Flavin reductase (NADPH) and a 65-residue minibinder: fifteen residues in question

Target, flavin reductase (NADPH) from Hexacorallia, possibly one domain of the full protein: MATAAGLLFPKLVVFGATGPTGLAVVQQALEKGHTVTAVARNPESFPIKQENLEVVKGDIFDVESLVPIIEGKNAVLSCLGFHKGTIFSPTTLYSKSITPITSAMERTGVGRLVCMTGIYTQKDPSNPRLWDWFGRPLARAFINDMVLMENIVMESKICYTIVRPPILTKGPLTETNYVVAEGQSVPRSAWRVSRADVAHFMLKSLQTNEWDNKGVAIAGKK

Starting binder, 65 residues: SLKFDSPPEEEMFFFMMLSGAKYFGNDDLYNLARRLFLEVNGGDEDIFDSFYSDVLDFVEENLED

Predicted complex (target, then binder):
Amino acid sequence: MATAAGLLFPKLVVFGATGPTGLAVVQQALEKGHTVTAVARNPESFPIKQENLEVVKGDIFDVESLVPIIEGKNAVLSCLGFHKGTIFSPTTLYSKSITPITSAMERTGVGRLVCMTGIYTQKDPSNPRLWDWFGRPLARAFINDMVLMENIVMESKICYTIVRPPILTKGPLTETNYVVAEGQSVPRSAWRVSRADVAHFMLKSLQTNEWDNKGVAIAGKK
Amino acid sequence: SLKFDSPPEEEMFFFMMLSGAKYFGNDDLYNLARRLFLEVNGGDEDIFDSFYSDVLDFVEENLED
Repeated sequence: MATAAGLLFPKLVVFGATGPTGLAVVQQALEKGHTVTAVARNPESFPIKQENLEVVKGDIFDVESLVPIIEGKNAVLSCLGFHKGTIFSPTTLYSKSITPITSAMERTGVGRLVCMTGIYTQKDPSNPRLWDWFGRPLARAFINDMVLMENIVMESKICYTIVRPPILTKGPLTETNYVVAEGQSVPRSAWRVSRADVAHFMLKSLQTNEWDNKGVAIAGKK
Repeated sequence: SLKFDSPPEEEMFFFMMLSGAKYFGNDDLYNLARRLFLEVNGGDEDIFDSFYSDVLDFVEENLED
């Protein structure tokens, strides 16, 4: 296909595809000419129907179900993370979802992963004191799971980009009204970014090696 | 007056206060957070309304069952 000719990773697998960020990734990837395999619990109810999109059922906690989905593909994008519930409730979804994904990727030789956690996931001296004193302790259950997810990814042999957004919003795709920086946060930026712009960066990161093996903060411009 | 180490810390502070006030139904906390926000932002109610719209979306999508 002529639209895929310049893509470094033409065949994508998208996890968390039914969520709002995942839907944006699928839509934008298809527009860029990617072949997309979206993993969903109920493929028949997936809201996007297009020729270069395949929607498959997979058990994200079962490596054996993921191997045939990932085999023969070029990169994996994961928008899995926050599950229905509250920031005060325990979750293991970040770490428990990424473990079978990375295992299946290693078994199939698919070596490129772009995944999501959040701003300030790792402890760092540059993190705001308000976050360390109140935000992290209040949301410790899900932040600790994001830390575990990041550590699993970083300890793997997979070439990763971990995208760390702040608050995700419904705002439009701007392509240009966001900024990125390696690390836990972007200085002098908004504490918000649209899901459409996060999806844009996740796909853009596949077209360069600039963000290989990095945690990358993303935020809207002020 | 209220001072912050960085602009992201300022937005984080107000976002946490307003989302907590909405989630727990604490009108006093809401009124305090709104007043402080307006003081920092020159009394601009349109900026507050836009910011609070994002707070309401966050609470609905991430904090409520």

The target is an enzyme that uses NADPH to reduce flavins. The site discussed here combines greasy and aromatic residues with positive charge. Its helices supply Arg129, Leu130, Trp131, Phe134, Gly135 and Arg195, and its strands supply Ile167, Thr169 and Arg192. The loops add Phe82, Gly85, Thr86, Ile87, Phe88, Tyr120, Pro128, Lys170, Arg188, Ser189, Ala190, Trp191 and Lys222. Nothing here has been tested at the bench: every structure and every effect on binding is a computed prediction. The starting binder has no confidently predicted placement on the target, so its own contacts cannot be read at first. Each variant below changes the running best, which starts as this design.

1. What happens when a large aromatic side chain in the binder's first helix is cut down to a small aliphatic one? The edit is F15V. Both residues are hydrophobic, but valine is much smaller and has no ring. What Phe15 touches in the starting design is unknown. Result: predicted affinity is about the same, and the running best stays as it was. Val15 has no reliable placement either, so the contacts cannot say whether the lost bulk matters.

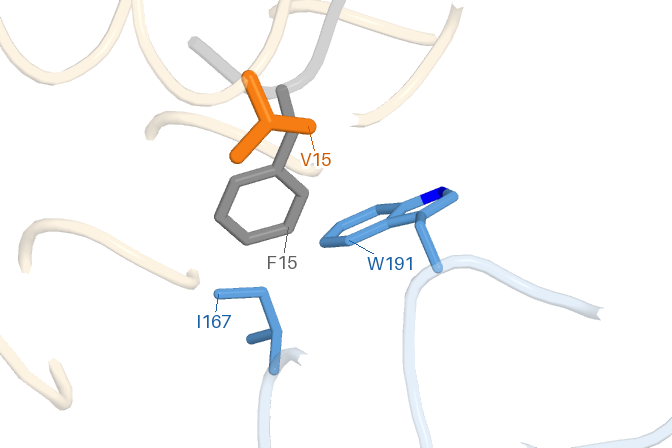
Close-up of F15V, with the old side chain in gray, the new one in orange, and the target's Ile167 and Trp191 in blue. Dashes in these pictures mark polar contacts in a single prediction; the discussion ignores those that don't recur across predictions.

2. Does the next position along the same helix need a greasy side chain? M16S replaces the binder's long, flexible methionine with a short, polar serine. The contacts of Met16 are, again, not confidently known. Result: the variant is neither stronger nor weaker to any clear degree in predicted binding, and the edit is not kept. Ser16 is also without a dependable placement, so this result says little about the position.

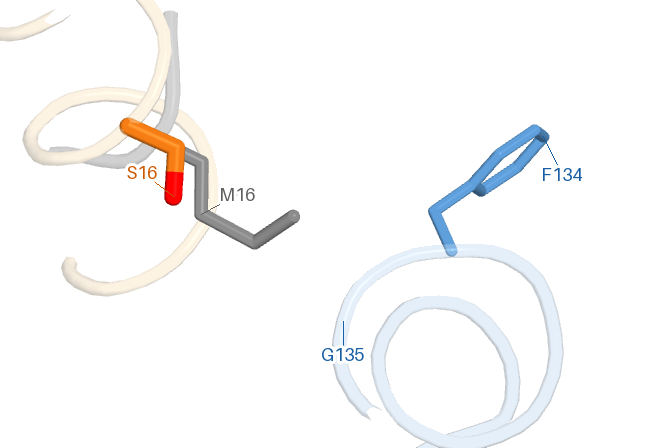
Close-up of M16S beside the target's Phe134 and Gly135.

3. Can an aromatic ring replace the flexible methionine one turn earlier in helix 1? The edit is M12F, made where the binder's Met12 still has no trustworthy contacts. Result: predicted affinity barely moves, and Met12 remains in the running best. Phe12 is now modelled against the target's Ile119, Tyr120, Trp131, Pro166 and Ile167. Those contacts suit an aromatic side chain, yet they bring no clear predicted gain, and the model does not show why.

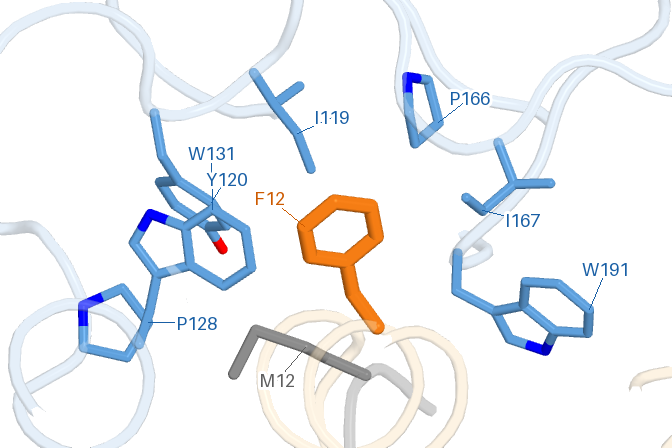
Close-up of M12F with the target's Ile119, Tyr120, Pro128, Trp131, Pro166, Ile167 and Trp191.

4. What if the last two residues of the binder change together? E64D shortens an acidic side chain by one carbon, and D65I turns a negative charge into a branched hydrophobic group. Both lie in the loop at the C-terminal end, and neither old residue has a confident contact. Result: the variant is superior by the score, and both edits join the running best. Asp64 makes only slight contact with the target's Lys84 and Gly85, while Ile65 makes none that is steady. The contacts explain little of the gain, and the pair cannot be separated here.

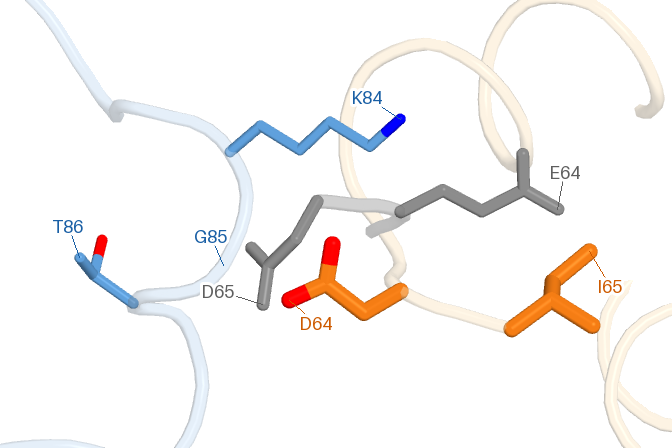
Close-up of E64D and D65I near the target's Lys84, Gly85 and Thr86.

5. Is there room for a large aromatic residue just before helix 1? S6Y exchanges a tiny polar side chain for a bulky ring carrying a hydroxyl. In the running best, the binder's Ser6 only grazes the target's Pro187. Result: predicted binding is weaker, so Ser6 stays. Tyr6 has no confident placement. Its extra size may fit poorly here, but the contacts do not settle the matter.

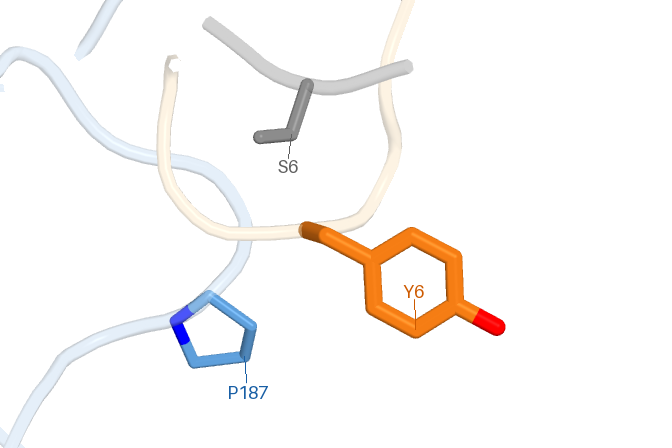
Close-up of S6Y, the variant laid onto the earlier design's pose, with the target's Pro187.

6. How much do two neighboring side chains in helix 1 depend on their exact shape? E11D keeps the negative charge but shortens its reach, and M12L swaps one hydrophobic side chain for a branched one. Before the edits, the binder's Glu11 forms salt bridges with the target's Arg192 and Lys222, hydrogen-bonds to the backbone of Trp191, and lies against Ala190, Trp191 and Lys222. Met12 nestles among Pro128, Leu130, Trp131 and Trp191. Result: the double edit is predicted to impair binding, and neither change is carried forward. Neither new residue is confidently placed. The shorter acid may reach its partners less well, but the two edits came together, so the loss cannot be assigned to either.

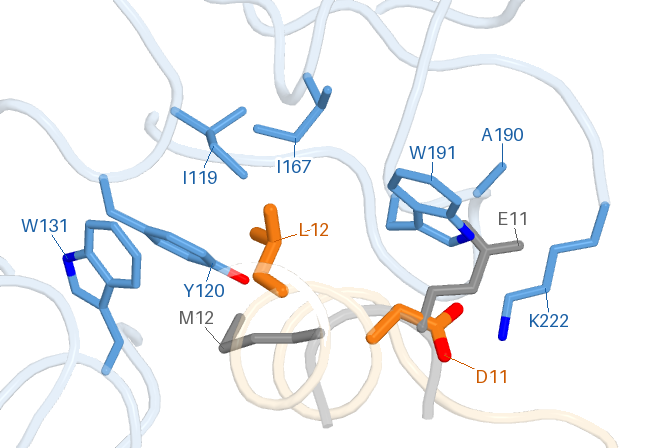
Close-up of M12L and E11D with the target's Ile119, Tyr120, Trp131, Ile167, Ala190, Trp191 and Lys222.

7. What does reversing a charge do in the binder's third helix? E61R replaces a negative side chain with a positive one. The outgoing Glu61 forms salt bridges with the target's Lys170 and Arg195. Result: predicted affinity is lower, and Glu61 is retained. Arg61 has no confident contacts. The likely reason is charge: an arginine facing a lysine and an arginine would meet repulsion where the glutamate found attraction.

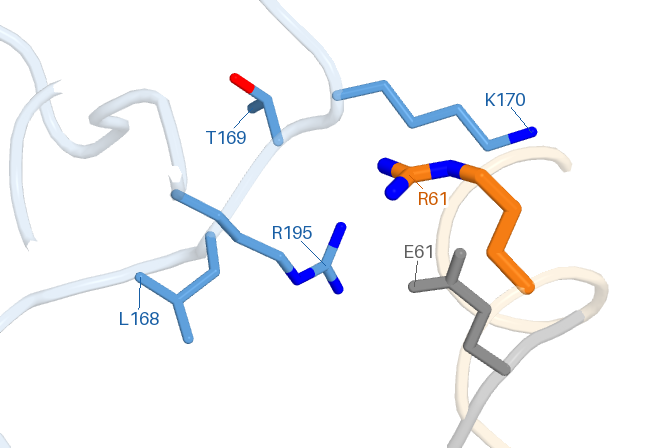
Close-up of E61R with the target's Leu168, Thr169, Lys170 and Arg195.

8. Can a polar residue near the end of helix 3 give way to an aromatic one? In N62Y, a small amide becomes a large ring with a hydroxyl. The binder's Asn62 has only faint contact with the target's Phe82, Lys84 and Gly85. Result: predicted affinity increases by a large margin, and Tyr62 enters the running best. Its side chain hydrogen-bonds to the backbone of Phe82 and packs against His83, Ile87 and Phe142, while its own backbone pairs with that of Ile87. Nearby, Glu61 loses its salt bridge with Lys170. Tyrosine probably suits this spot because it offers both a broad greasy surface and a polar group.

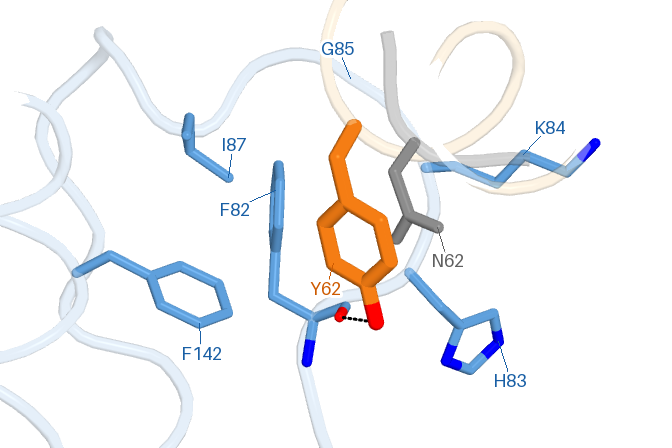
Close-up of N62Y with the target's Phe82, His83, Lys84, Gly85, Ile87 and Phe142.

9. Do a polar side chain at one end of the interface and an extra ring at the other help? P8Q, in helix 1, replaces rigid proline with a longer amide. L63Y, in helix 3, replaces leucine with a bulkier aromatic. The binder's Pro8 sits against the target's Arg188 and Ser189, and Leu63 against Ile87 and Phe88. Result: predicted binding is essentially level with the running best, which is left unchanged. Gln8 gains hydrogen bonds with Tyr120, Ser189 and the backbone of Ala190, and also touches Trp191. Tyr63, however, keeps Ile87 but not Phe88, and Tyr62 no longer packs on Ile87. Gains and losses may cancel, though the paired edits hide what each contributes.

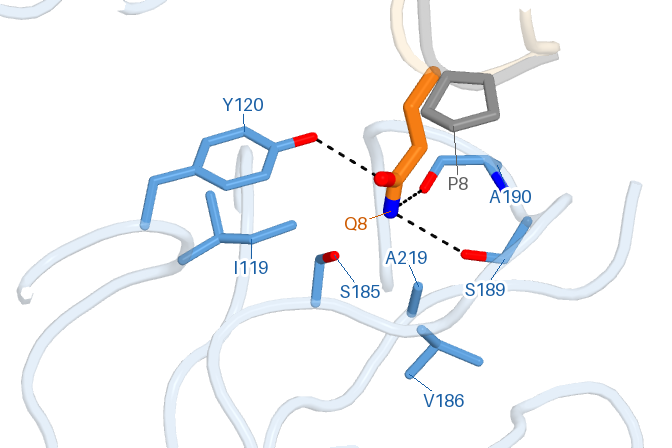
Close-up of P8Q with the target's Ile119, Tyr120, Ser185, Val186, Ser189, Ala190 and Ala219.

10. What do a single hydroxyl and the branching of an aliphatic side chain count for? Y23F removes the hydroxyl from a helix 1 tyrosine, and L63I moves the branch point of a helix 3 leucine. Beforehand, the binder's Tyr23 rests on the target's Phe88, and Leu63 covers Ile87 and Phe88. Result: the variant is inferior by the score, and both original residues stay. Phe23 has no steady target contact, and Ile63 only brushes Gly85. The backbone hydrogen bond between Tyr62 and Ile87 also disappears. Lost hydrophobic contact around Ile87 and Phe88 is a plausible cause, but the share of each edit is unknown.

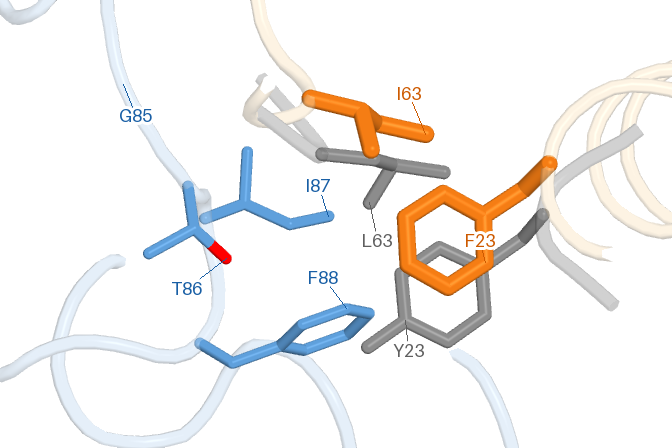
Close-up of L63I and Y23F with the target's Gly85, Thr86, Ile87 and Phe88.

11. How does position 16 respond to a ring? M16F exchanges a flexible hydrophobic side chain for a rigid aromatic one. By now the binder's Met16 is confidently seen against the target's Leu130 and Phe134. Result: the edit is predicted to improve binding, and Phe16 is carried forward. It packs on Leu130, Gly135 and Trp191. Some contacts elsewhere fade, including those of Pro8 with Arg188 and Ser189. An aromatic side chain probably suits this greasy, partly aromatic surface.

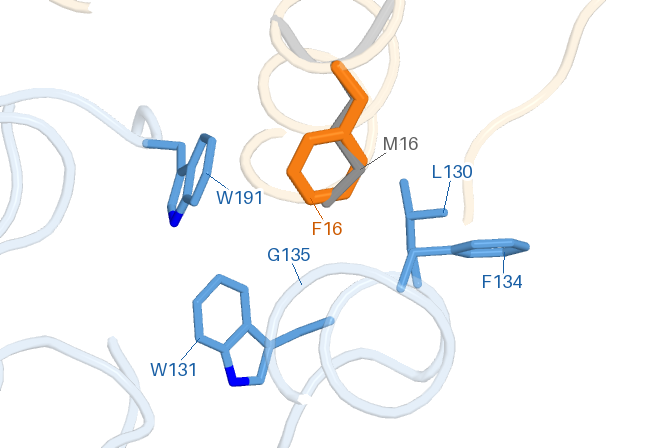
Close-up of M16F with the target's Leu130, Trp131, Phe134, Gly135 and Trp191.

12. Does the binder's last residue matter if it touches nothing? I65D puts a negative charge back in place of the hydrophobic isoleucine. Ile65 has no steady contact with the target. Result: predicted binding is far weaker, and Ile65 stays. Asp65 has no confident placement. This variant isolates position 65 and shows a strong predicted preference for isoleucine over aspartate, but the contacts do not explain it.

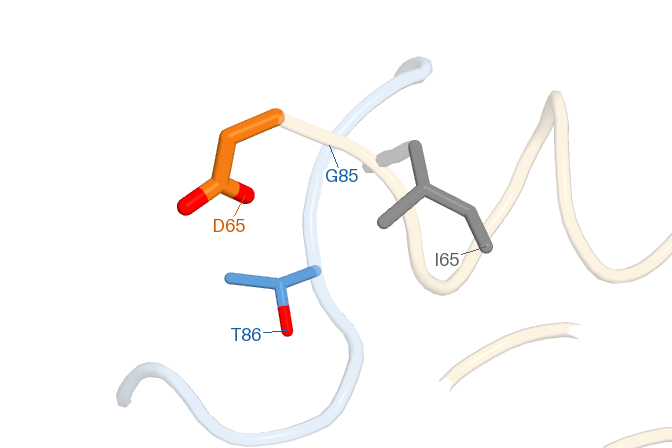
Close-up of I65D, the variant laid onto the earlier design's pose, with the target's Gly85 and Thr86.

13. What does a greasier residue do at a helix 1 position that lies away from the target? S19V replaces a small polar side chain with a branched hydrophobic one. The binder's Ser19 has no steady target contact. Result: predicted affinity is practically unchanged, and Ser19 is kept. Val19 makes no steady contact either, which fits the flat outcome. A few interactions shift in helix 3, among them the loss of Glu60's salt bridge with Lys84, without a clear net effect.

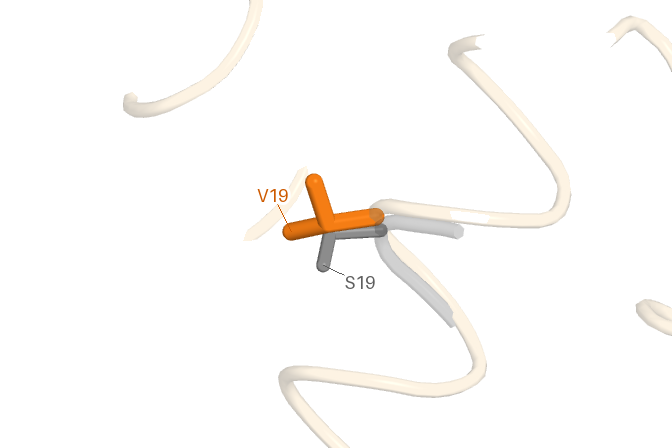
Close-up of S19V, where no target residue is close enough to be drawn.

14. Is proline the right residue near the start of helix 1? P8A replaces its ring with alanine's single methyl group. In the running best, the binder's Pro8 makes only marginal contact with the target's Tyr120, Ser189, Ala190 and Trp191. Result: by prediction this variant binds more strongly, and Ala8 becomes part of the running best. Ala8 forms a backbone-to-backbone hydrogen bond with Ser189. Glu11 again packs on Lys222, and Phe16 on Phe134, although Glu60 loses its salt bridge with Lys84. A likely reason is that alanine, unlike proline, has a backbone N-H free for hydrogen bonding.

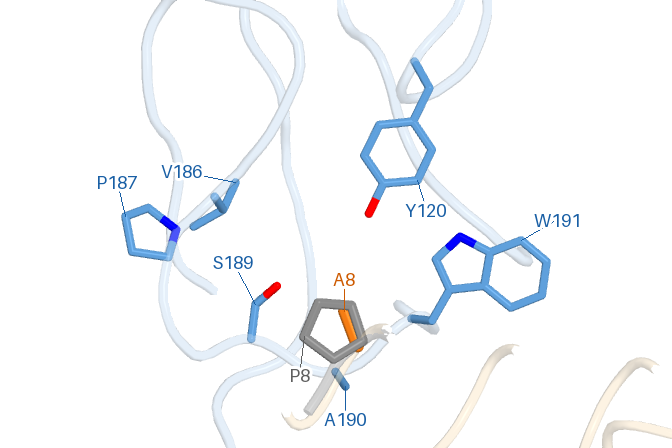
Close-up of P8A with the target's Tyr120, Val186, Pro187, Ser189, Ala190 and Trp191.

15. What if a hydrophobic contact and a charged one are altered at once? F15E puts a negative charge where helix 1 has an aromatic ring, and E61Q removes the charge from a helix 3 glutamate while nearly keeping its size. The binder's Phe15 packs on the target's Ile167 and Trp191, and Glu61 forms a salt bridge with Arg195. Result: predicted affinity decreases sharply, and neither edit is kept. Both new residues lack a confident placement. Charge in a greasy contact and a lost salt bridge are both unfavorable on general grounds, but this pair cannot show which costs more.

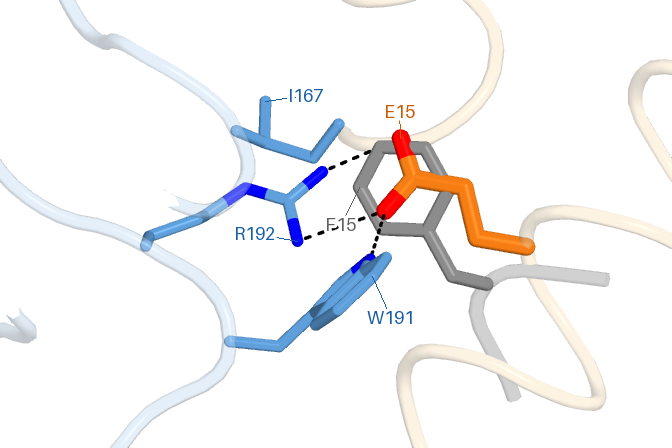
Close-up of F15E with the target's Ile167, Trp191 and Arg192.

The overall best is therefore the variant from question 14, which carries P8A, M16F, N62Y, E64D and D65I. It is predicted to bind far better than the starting design, and its interface is confidently modelled.

Final binder, 65 residues: SLKFDSPAEEEMFFFFMLSGAKYFGNDDLYNLARRLFLEVNGGDEDIFDSFYSDVLDFVEEYLDI

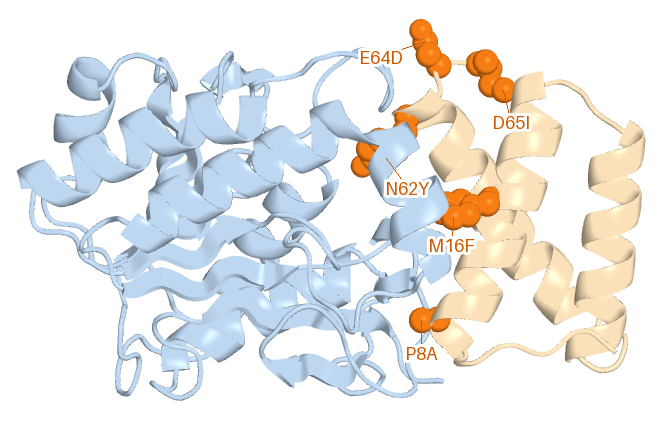
The whole final complex, with the target in pale blue, the binder in pale orange, and the side chains that differ from the start as orange spheres.

What does this target want from a binder? The predictions favor a hydrophobic face on helix 1. Met12 and Phe16 cover the region around the target's Leu130 and Trp191, and Phe15 covers Ile167 and Trp191. At position 16 an aromatic ring is preferred to methionine. Position 15 is less certain, because valine changes little in the unplaced starting design and glutamate is tried only alongside another edit. At position 8, alanine is favored over proline, and its backbone bond with Ser189 is the likely benefit.

Negative charge belongs opposite the target's lysines and arginines. Glu11 meets Arg192 and Lys222, and Glu61 meets Arg195; arginine at position 61 is best avoided. In the final model Asp54 and Asp57 also pair with Arg192 and Lys170, though neither position is varied.

At the end of helix 3, tyrosine at position 62 has the clearest support, reaching Phe82 and Ile87. Leu63 and Tyr23 complete the contact with Ile87 and Phe88, and keeping both is the cautious choice, since their replacements are tried only in pairs. The predictions also favor isoleucine over aspartate at position 65, for reasons the contacts leave open, and disfavor a bulky tyrosine at position 6.